# Changes to a minibinder against a Burkholderiales STAS domain

The target is a STAS domain-containing protein from Burkholderiales.

Target sequence: MPDSLDTLQSLTSLTVHNATSALEQGLDAIRSGQTKFDLRNVKAVDSAAVSVMLTWQRAAQDAGGVLELKNLPNNLKNLTKLYGVCSLVSSTLTAEDCGSAGGHAERSPSDLHHH

Starting binder: HLSRREIEERKRRARREVAKLARKIDIIIKFLAKNPRYKRARAAFKRLRKDLAKVGDNEVLLKLFELLYPYAVPHLEKVMSKDDFREAMRLVRN

In silico complex, binder last:
Amino acid sequence: MPDSLDTLQSLTSLTVHNATSALEQGLDAIRSGQTKFDLRNVKAVDSAAVSVMLTWQRAAQDAGGVLELKNLPNNLKNLTKLYGVCSLVSSTLTAEDCGSAGGHAERSPSDLHHH
Amino acid sequence: HLSRREIEERKRRARREVAKLARKIDIIIKFLAKNPRYKRARAAFKRLRKDLAKVGDNEVLLKLFELLYPYAVPHLEKVMSKDDFREAMRLVRN
């Protein structure tokens, strides 16, 4: 299948109400070799969204691949930052985009003799 | 296929497990409230607690929240003092 098809782009929510369905849809796509999920249309989120995305990432890693979650809306990004897993769920977001809680390699103040 | 009685027993077990997880999270929220430096971590667990209340007796949703909890706990270890983290985990185990 062409990688330009955004099979997850139709998702408008990631909440407890659709988490099971969204999880299976993404797992099926990963098994089919899809490496990019465009999440631009996800509007409603809760904590289930983070668990679903972590499960997708684990499944992709177990299959020996890399999964790119693209165009995370701000509500979804903020939720991943809240749990400190922003960089775990998105390979396209840098430590700068995720802030200090996003898994950026923190430097010990004792390792740096300045500020 | 599962009988009606077996389905209801699974739902009862799921409700008990949700309650157990909720108690662990409530203990952590209470502990994190002691020091304002932990306010971001506390917000994460308060959000988790709020959303866990939506699970009801659904086993699949319970498993998703059981998965998320151990990612939230390593985040605690990263942001808490060693002594505070050890004490919080001790309270959760009881």
């Amino acid at each position: 299948m062409p990688d330009s098809l955004d099979t997850l782009q139709s998702l408008t929510s990631l909440t407890v109400h659709n988490a099971t369905s969204a999880l299976e849809q993404g797992l099926d796509a990963i098994r089919s070799g899809q490496t990019k999920f465009d999440l631009r249309n996800v509007k409603a989120v809760d904590s289930a969204a983070v668990s679903v995305m972590l499960t997708w990432q684990r499944a992709a890693q177990d299959a020996g691949g890399v999964l790119e979650l693209k165009n995370l809306p701000n509500n979804l990004k903020n939720l991943t930052k809240l749990y400190g897993v922003c960089s775990l769920v998105s390979s396209t977001l840098t430590a700068e985009d995720c802030g200090s809680a996003g898994g950026h390699a923190e430097r010990s103040p004792s390792d740096l003799h300045h500020h | 296929h599962l009988s009606r009685r077996e389905i209801e027993e699974r739902k009862r077990r799921a409700r008990r497990e949700v309650a157990k997880l909720a108690r662990k999270i409530d203990i952590i929220i209470k502990f994190l409230a002691k020091n304002p430096r932990y306010k971001r971590a506390r917000a994460a667990f308060k959000r988790l607690r709020k959303d866990l209340a939506k699970v009801g007796d659904n086993e699949v949703l319970l498993k998703l929240f059981e998965l998320l909890y151990p990612y939230a706990v390593p985040h605690l270890e990263k942001v808490m003092s060693k002594d505070d983290f050890r004490e919080a985990m001790r309270l959760v185990r009881n």

All structures and binding outcomes here are computed predictions, not laboratory measurements.

1. Threonine in place of Val60, on the binder's third helix, ranks better than the starting design. Both side chains rest against target Thr20, while binder His75 loses its contact with target Tyr83. Threonine keeps valine's branched shape and may suit a polar neighbor better, though no new hydrogen bond appears. This mutant becomes the template, the design on which changes are built.

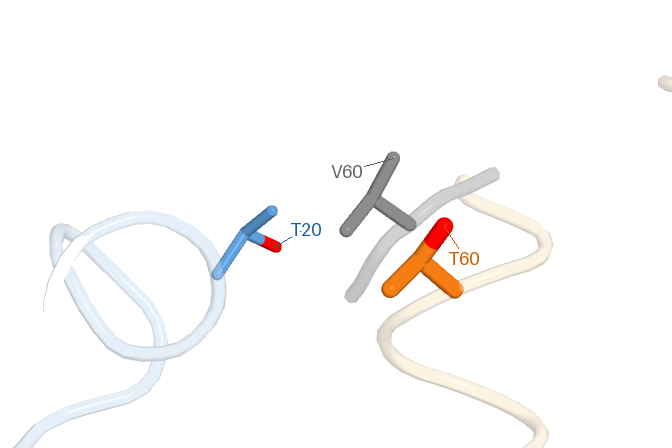
Threonine (orange) in place of binder Val60 (gray), with target Thr20 in blue. Here and below, any dashes link polar atoms that lie close in one sampled model; some don't hold up in repeat predictions, and the text doesn't count them.

2. Methionine in place of Leu68 and serine in place of Ala72, both on helix 3, are predicted to diminish binding. Methionine keeps leucine's contacts with target Val50 and Tyr83 but trades Ser47 for Ser51. Residue 72 only grazes target Tyr83 either way. Branched leucine may fit better, although the serine could share the blame.

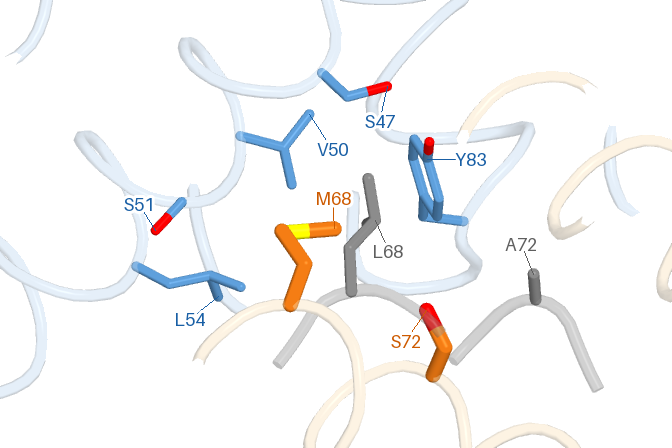
Methionine and serine in place of Leu68 and Ala72, with target Ser47, Val50, Ser51 and Tyr83.

3. Alanine in place of Lys50, on helix 2, ranks worse. Neither side chain touches the target consistently, so the contacts do not explain the loss.

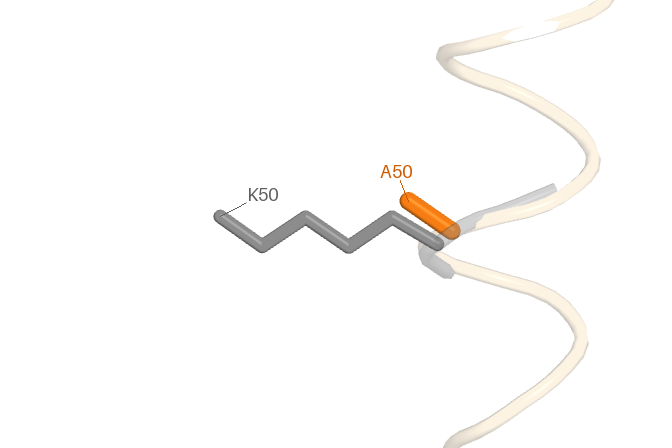
Alanine in place of Lys50, with no target residue near enough to show.

4. With leucine in place of Arg40 on helix 2 and tyrosine in place of Leu61 on helix 3, predicted affinity is lower. Residue 40 stays marginal, near target Leu82, and tyrosine meets target Val16 as leucine did. Binder Phe65 loses target Ala48, perhaps crowded by the new ring, though contacts form elsewhere and neither change is tested alone.

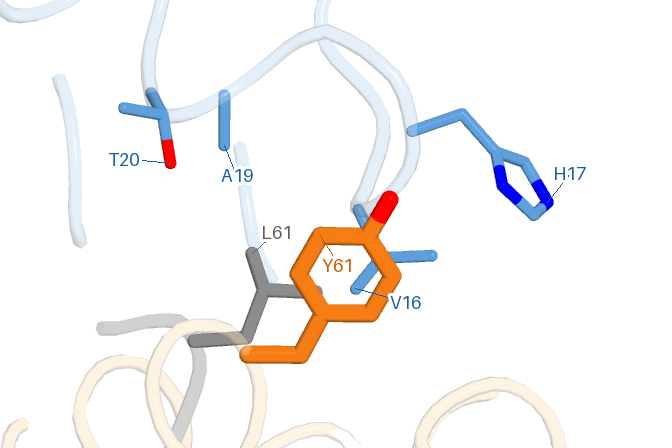
Tyrosine in place of Leu61, with target Val16, His17, Ala19 and Thr20.

5. Valine in place of Phe65 and asparagine in place of Tyr71, both on helix 3, are computed to be strongly unfavorable. The phenylalanine covers target Val16, Ser47 and Ala48, and the tyrosine lies against target Leu54, Val85 and Leu88. Their smaller replacements hardly reach the target, so lost nonpolar packing is the likely cost.

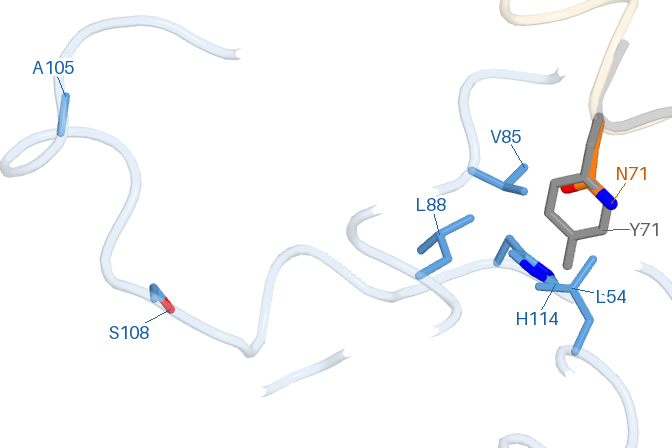
Asparagine in place of Tyr71, with target Leu54, Val85 and Leu88.

6. Serine in place of Pro70 and lysine in place of Tyr71 are predicted to boost binding, and both enter the template. Residue 70 has no lasting target contact in either form, and lysine only brushes target Leu54 and Val85, while binder Ala44 gains target Tyr83. Removing proline may make helix 3 more regular. The tyrosine ring is dispensable here, which suggests that losing Phe65 is the larger problem in mutant 5.

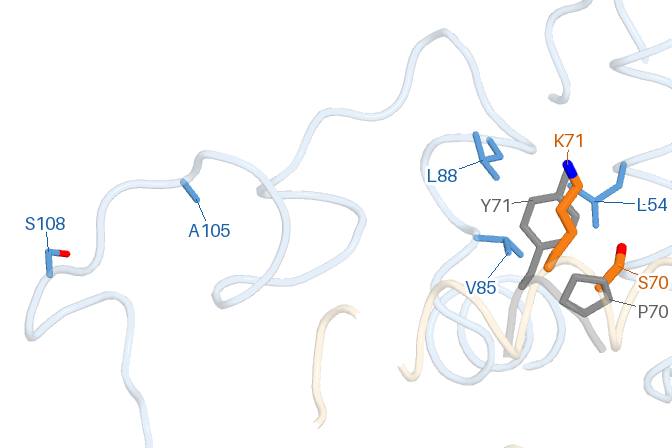
Serine and lysine in place of Pro70 and Tyr71, with target Leu54, Val85 and Leu88.

7. Glutamate in place of Leu68 ranks far worse. It still meets target Val50 and Tyr83 and adds hydrogen bonds to Ser51, but gives up Ser47, and binder Arg47 loses target Leu82. The new bonds probably cannot repay the cost of stripping water from a carboxylate in this largely nonpolar site.

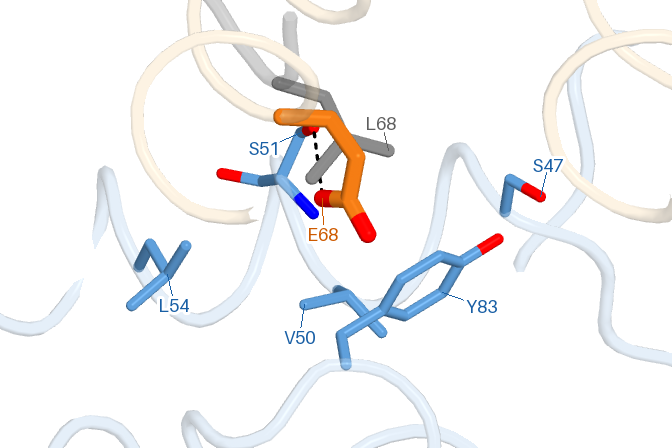
Glutamate in place of Leu68, with target Ser47, Val50, Ser51 and Tyr83.

8. For lysine in place of Arg40 and tyrosine in place of Leu67, the predicted effect is positive, and the template takes both. On helix 3, Leu67 only skims the target, whereas tyrosine lies against target Leu54 and Arg58. Binder Leu64 also gains target Val52, and binder His75 recovers target Tyr83. Residue 40 stays peripheral, so the ring's longer reach is a plausible cause, though it is not isolated.

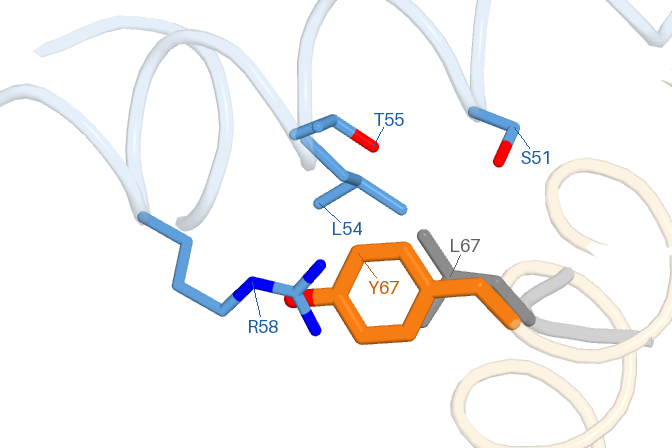
Tyrosine in place of Leu67, with target Ser51, Leu54, Thr55 and Arg58.

9. Leucine in place of Ala43 on helix 2, with glutamine in place of Phe65, gives much lower predicted affinity. The mutant cannot be placed reliably on the target, so its contacts are unknown. In the template, Ala43 hardly reaches target Leu82, while Phe65 covers target Val16, Ser47 and Ala48. A flexible amide is probably a poor substitute for that ring, though the added leucine may also matter.

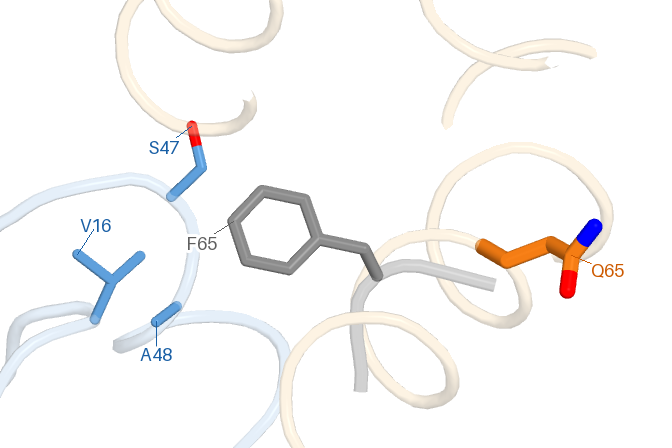
Glutamine in place of Phe65, with target Val16, Ser47 and Ala48.

10. Asparagine in place of Asp51 and lysine in place of Ala72 rank far worse, leaving the binding geometry uncertain. From helix 2, Asp51 hydrogen-bonds to the backbone and side chain of target Ser47, despite the like charge of target Asp46 nearby. Asparagine would relieve that repulsion but might weaken the bonds, and lysine might fit poorly beside target Tyr83.

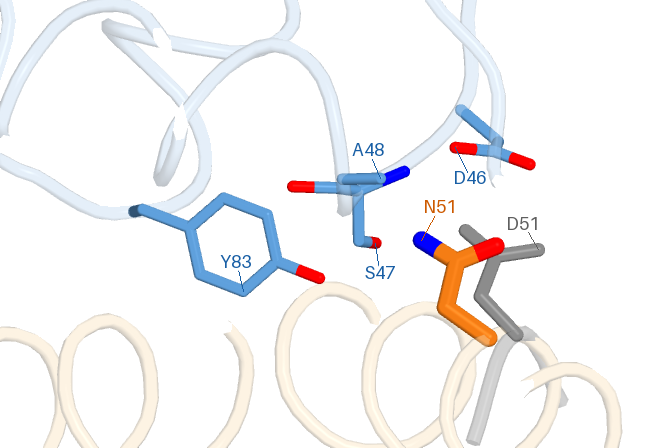
Asparagine in place of Asp51, overlaid on the template's pose, with target Asp46, Ser47, Ala48 and Tyr83.

11. Asparagine in place of His75, on helix 3, leaves predicted binding essentially unchanged. Histidine's packing against target Tyr83 and Gly84 gives way to a hydrogen bond with the Tyr83 backbone, apparently an even trade. The template keeps histidine.

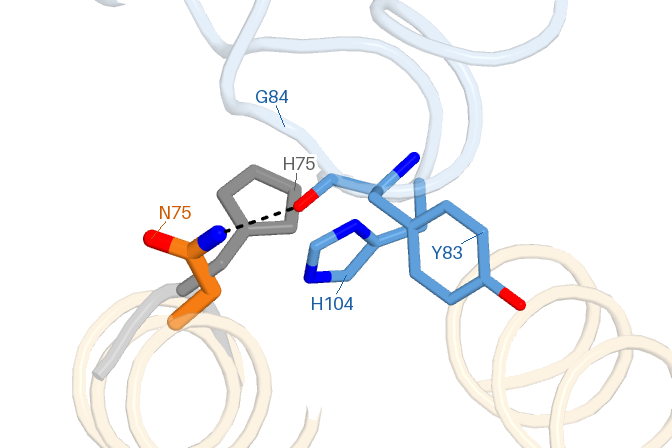
Asparagine in place of His75, with target Tyr83, Gly84 and His104.

12. Phenylalanine in place of Leu64 and methionine in place of His75 are predicted to diminish binding sharply, and no dependable arrangement of the complex emerges. On helix 3 of the template, Leu64 sits against target Ser51 and Val52, where a rigid ring may be too bulky. Position 75 tolerates asparagine, but that does not guarantee methionine suits target Tyr83 and Gly84.

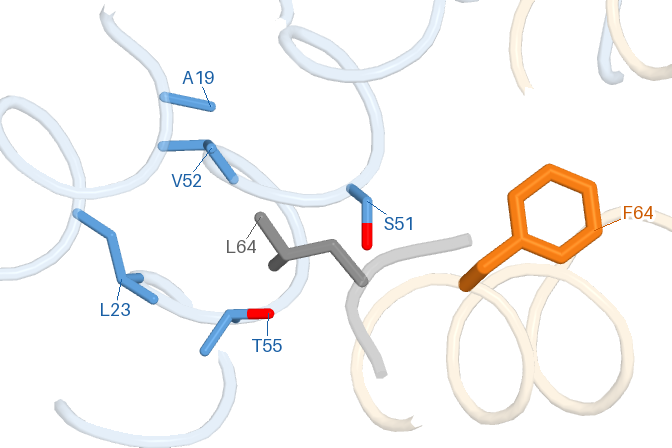
Phenylalanine in place of Leu64, overlaid on the template's pose, with target Ala19, Leu23, Ser51 and Val52.

13. Alanine in place of Leu61 and tryptophan in place of Phe65 are computed to be unfavorable. Tryptophan keeps the phenylalanine's partners and adds target Asp46, but alanine nearly lets go of target Val16. Binder Arg47 loses its hydrogen bond to target Val45, and binder His75 loses target Tyr83. Either thinner packing at 61 or displacement by the larger ring could be responsible.

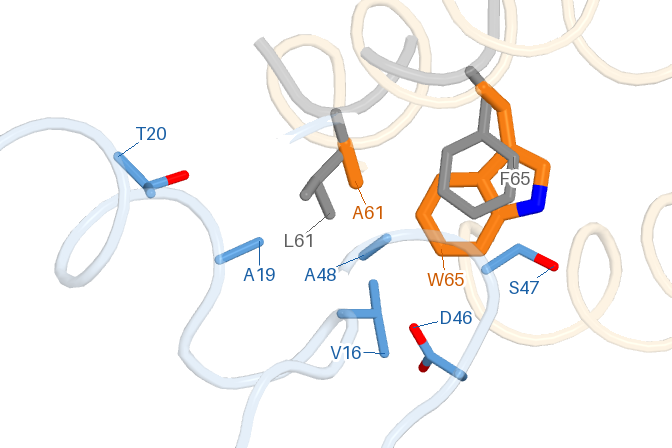
Alanine and tryptophan in place of Leu61 and Phe65, with target Val16, Asp46, Ser47 and Ala48.

14. With glycine in place of Arg47 and arginine in place of His75, the predicted effect is strongly negative. The binder sits differently, and neither new residue holds a target contact. Gone are Arg47's hydrogen bond to the target Val45 backbone and its packing against Leu79 and Leu82, along with binder His75's contacts at target Tyr83 and Gly84. Glycine may also loosen helix 2.

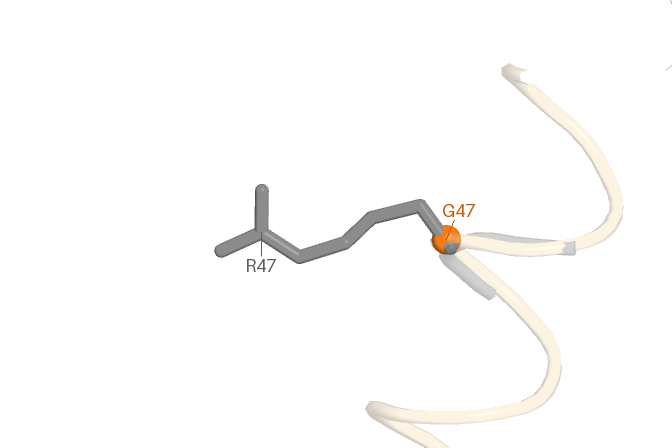
Glycine in place of Arg47, with the template overlaid on the mutant's pose and no target residue near enough to show.

15. Histidine in place of Phe65 and glutamate in place of Tyr67 rank far worse. Histidine retains target Ala48 but loses Val16 and Ser47. Glutamate forms a salt bridge with target Arg58 but gives up the tyrosine's packing there and at Leu54. An ion pair seems insufficient to offset the lost packing.

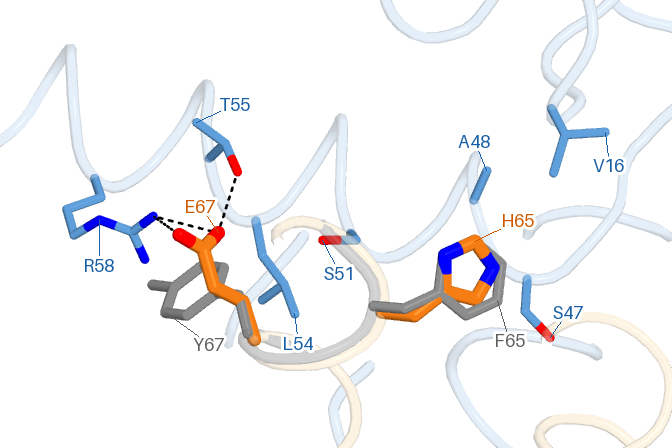
Histidine and glutamate in place of Phe65 and Tyr67, with target Val16, Ala48, Leu54 and Arg58.

16. Predicted affinity is much lower with methionine in place of Phe65 and arginine in place of Leu68. The binder's placement is too uncertain to read contacts. Arginine would bring charge to leucine's site beside target Val50 and Tyr83, as glutamate does in mutant 7, and methionine removes the ring over target Val16. Both could contribute.

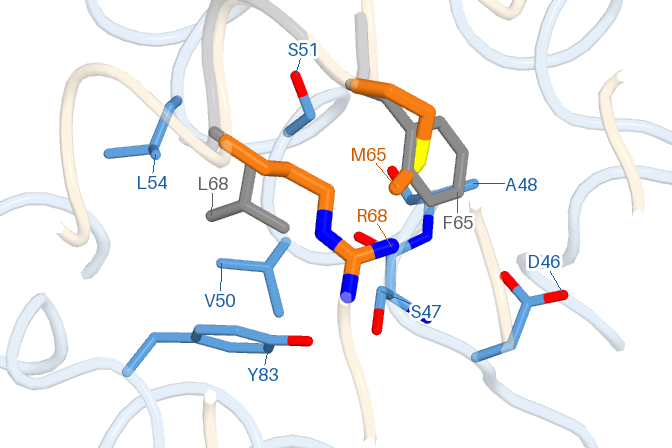
Methionine and arginine in place of Phe65 and Leu68, overlaid on the template's pose, with target Ser47, Ala48, Val50 and Tyr83.

17. Threonine in place of Leu64 and leucine in place of Ala72 are computed to be about neutral, so the template stands. Threonine hydrogen-bonds to target Ser51 but loses Val52, while leucine settles against target Tyr83, which alanine only grazes. Elsewhere, binder Asn58 gains a hydrogen bond to target Thr20, while binder Arg47 and Lys54 lose their polar links to target Val45 and Asp46. Gains and losses appear to cancel.

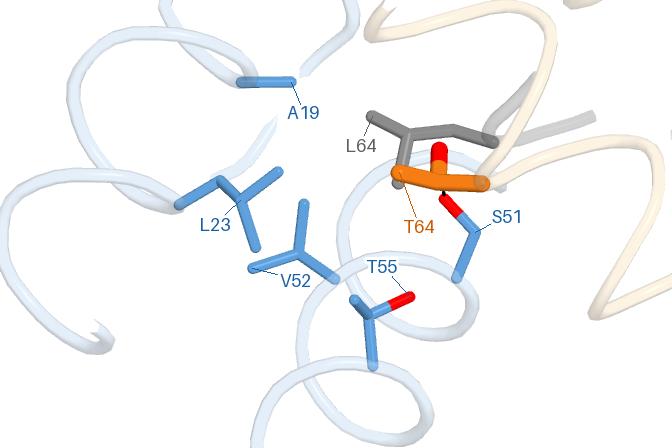
Threonine in place of Leu64, with target Ala19, Ser51, Val52 and Thr55.

The best design is mutant 8, which carries Lys40, Thr60, Tyr67, Ser70 and Lys71 and ranks far better than the start, with a confidently predicted interface.

Final binder: HLSRREIEERKRRARREVAKLARKIDIIIKFLAKNPRYKKARAAFKRLRKDLAKVGDNETLLKLFEYLYSKAVPHLEKVMSKDDFREAMRLVRN

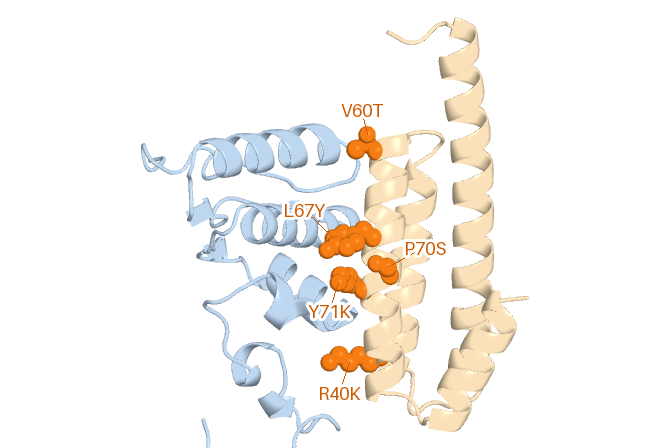
The final complex, with the target pale blue, the binder pale orange and side chains that differ from the start as orange spheres.

The predictions favor a binder whose helix 3 presents a mostly nonpolar face: leucine at 61 and phenylalanine at 65 over target Val16, leucine at 64 against target Ser51 and Val52, and leucine at 68 against target Val50 and Tyr83. Around this, they favor threonine at 60 and, as paired changes, tyrosine at 67 with lysine at 40, and serine at 70 with lysine at 71. Position 75 accepts histidine or asparagine.

On helix 2, the favored design keeps Ala44 and Leu48 against target Tyr83, with Arg47, Asp51 and Lys54 making polar links to target Val45, Ser47 and Asp46, respectively. The predictions argue against charge at 68 and alanine at 50. From paired changes only, they also discourage replacing Phe65, Leu61, Arg47 or Asp51, or enlarging Leu64.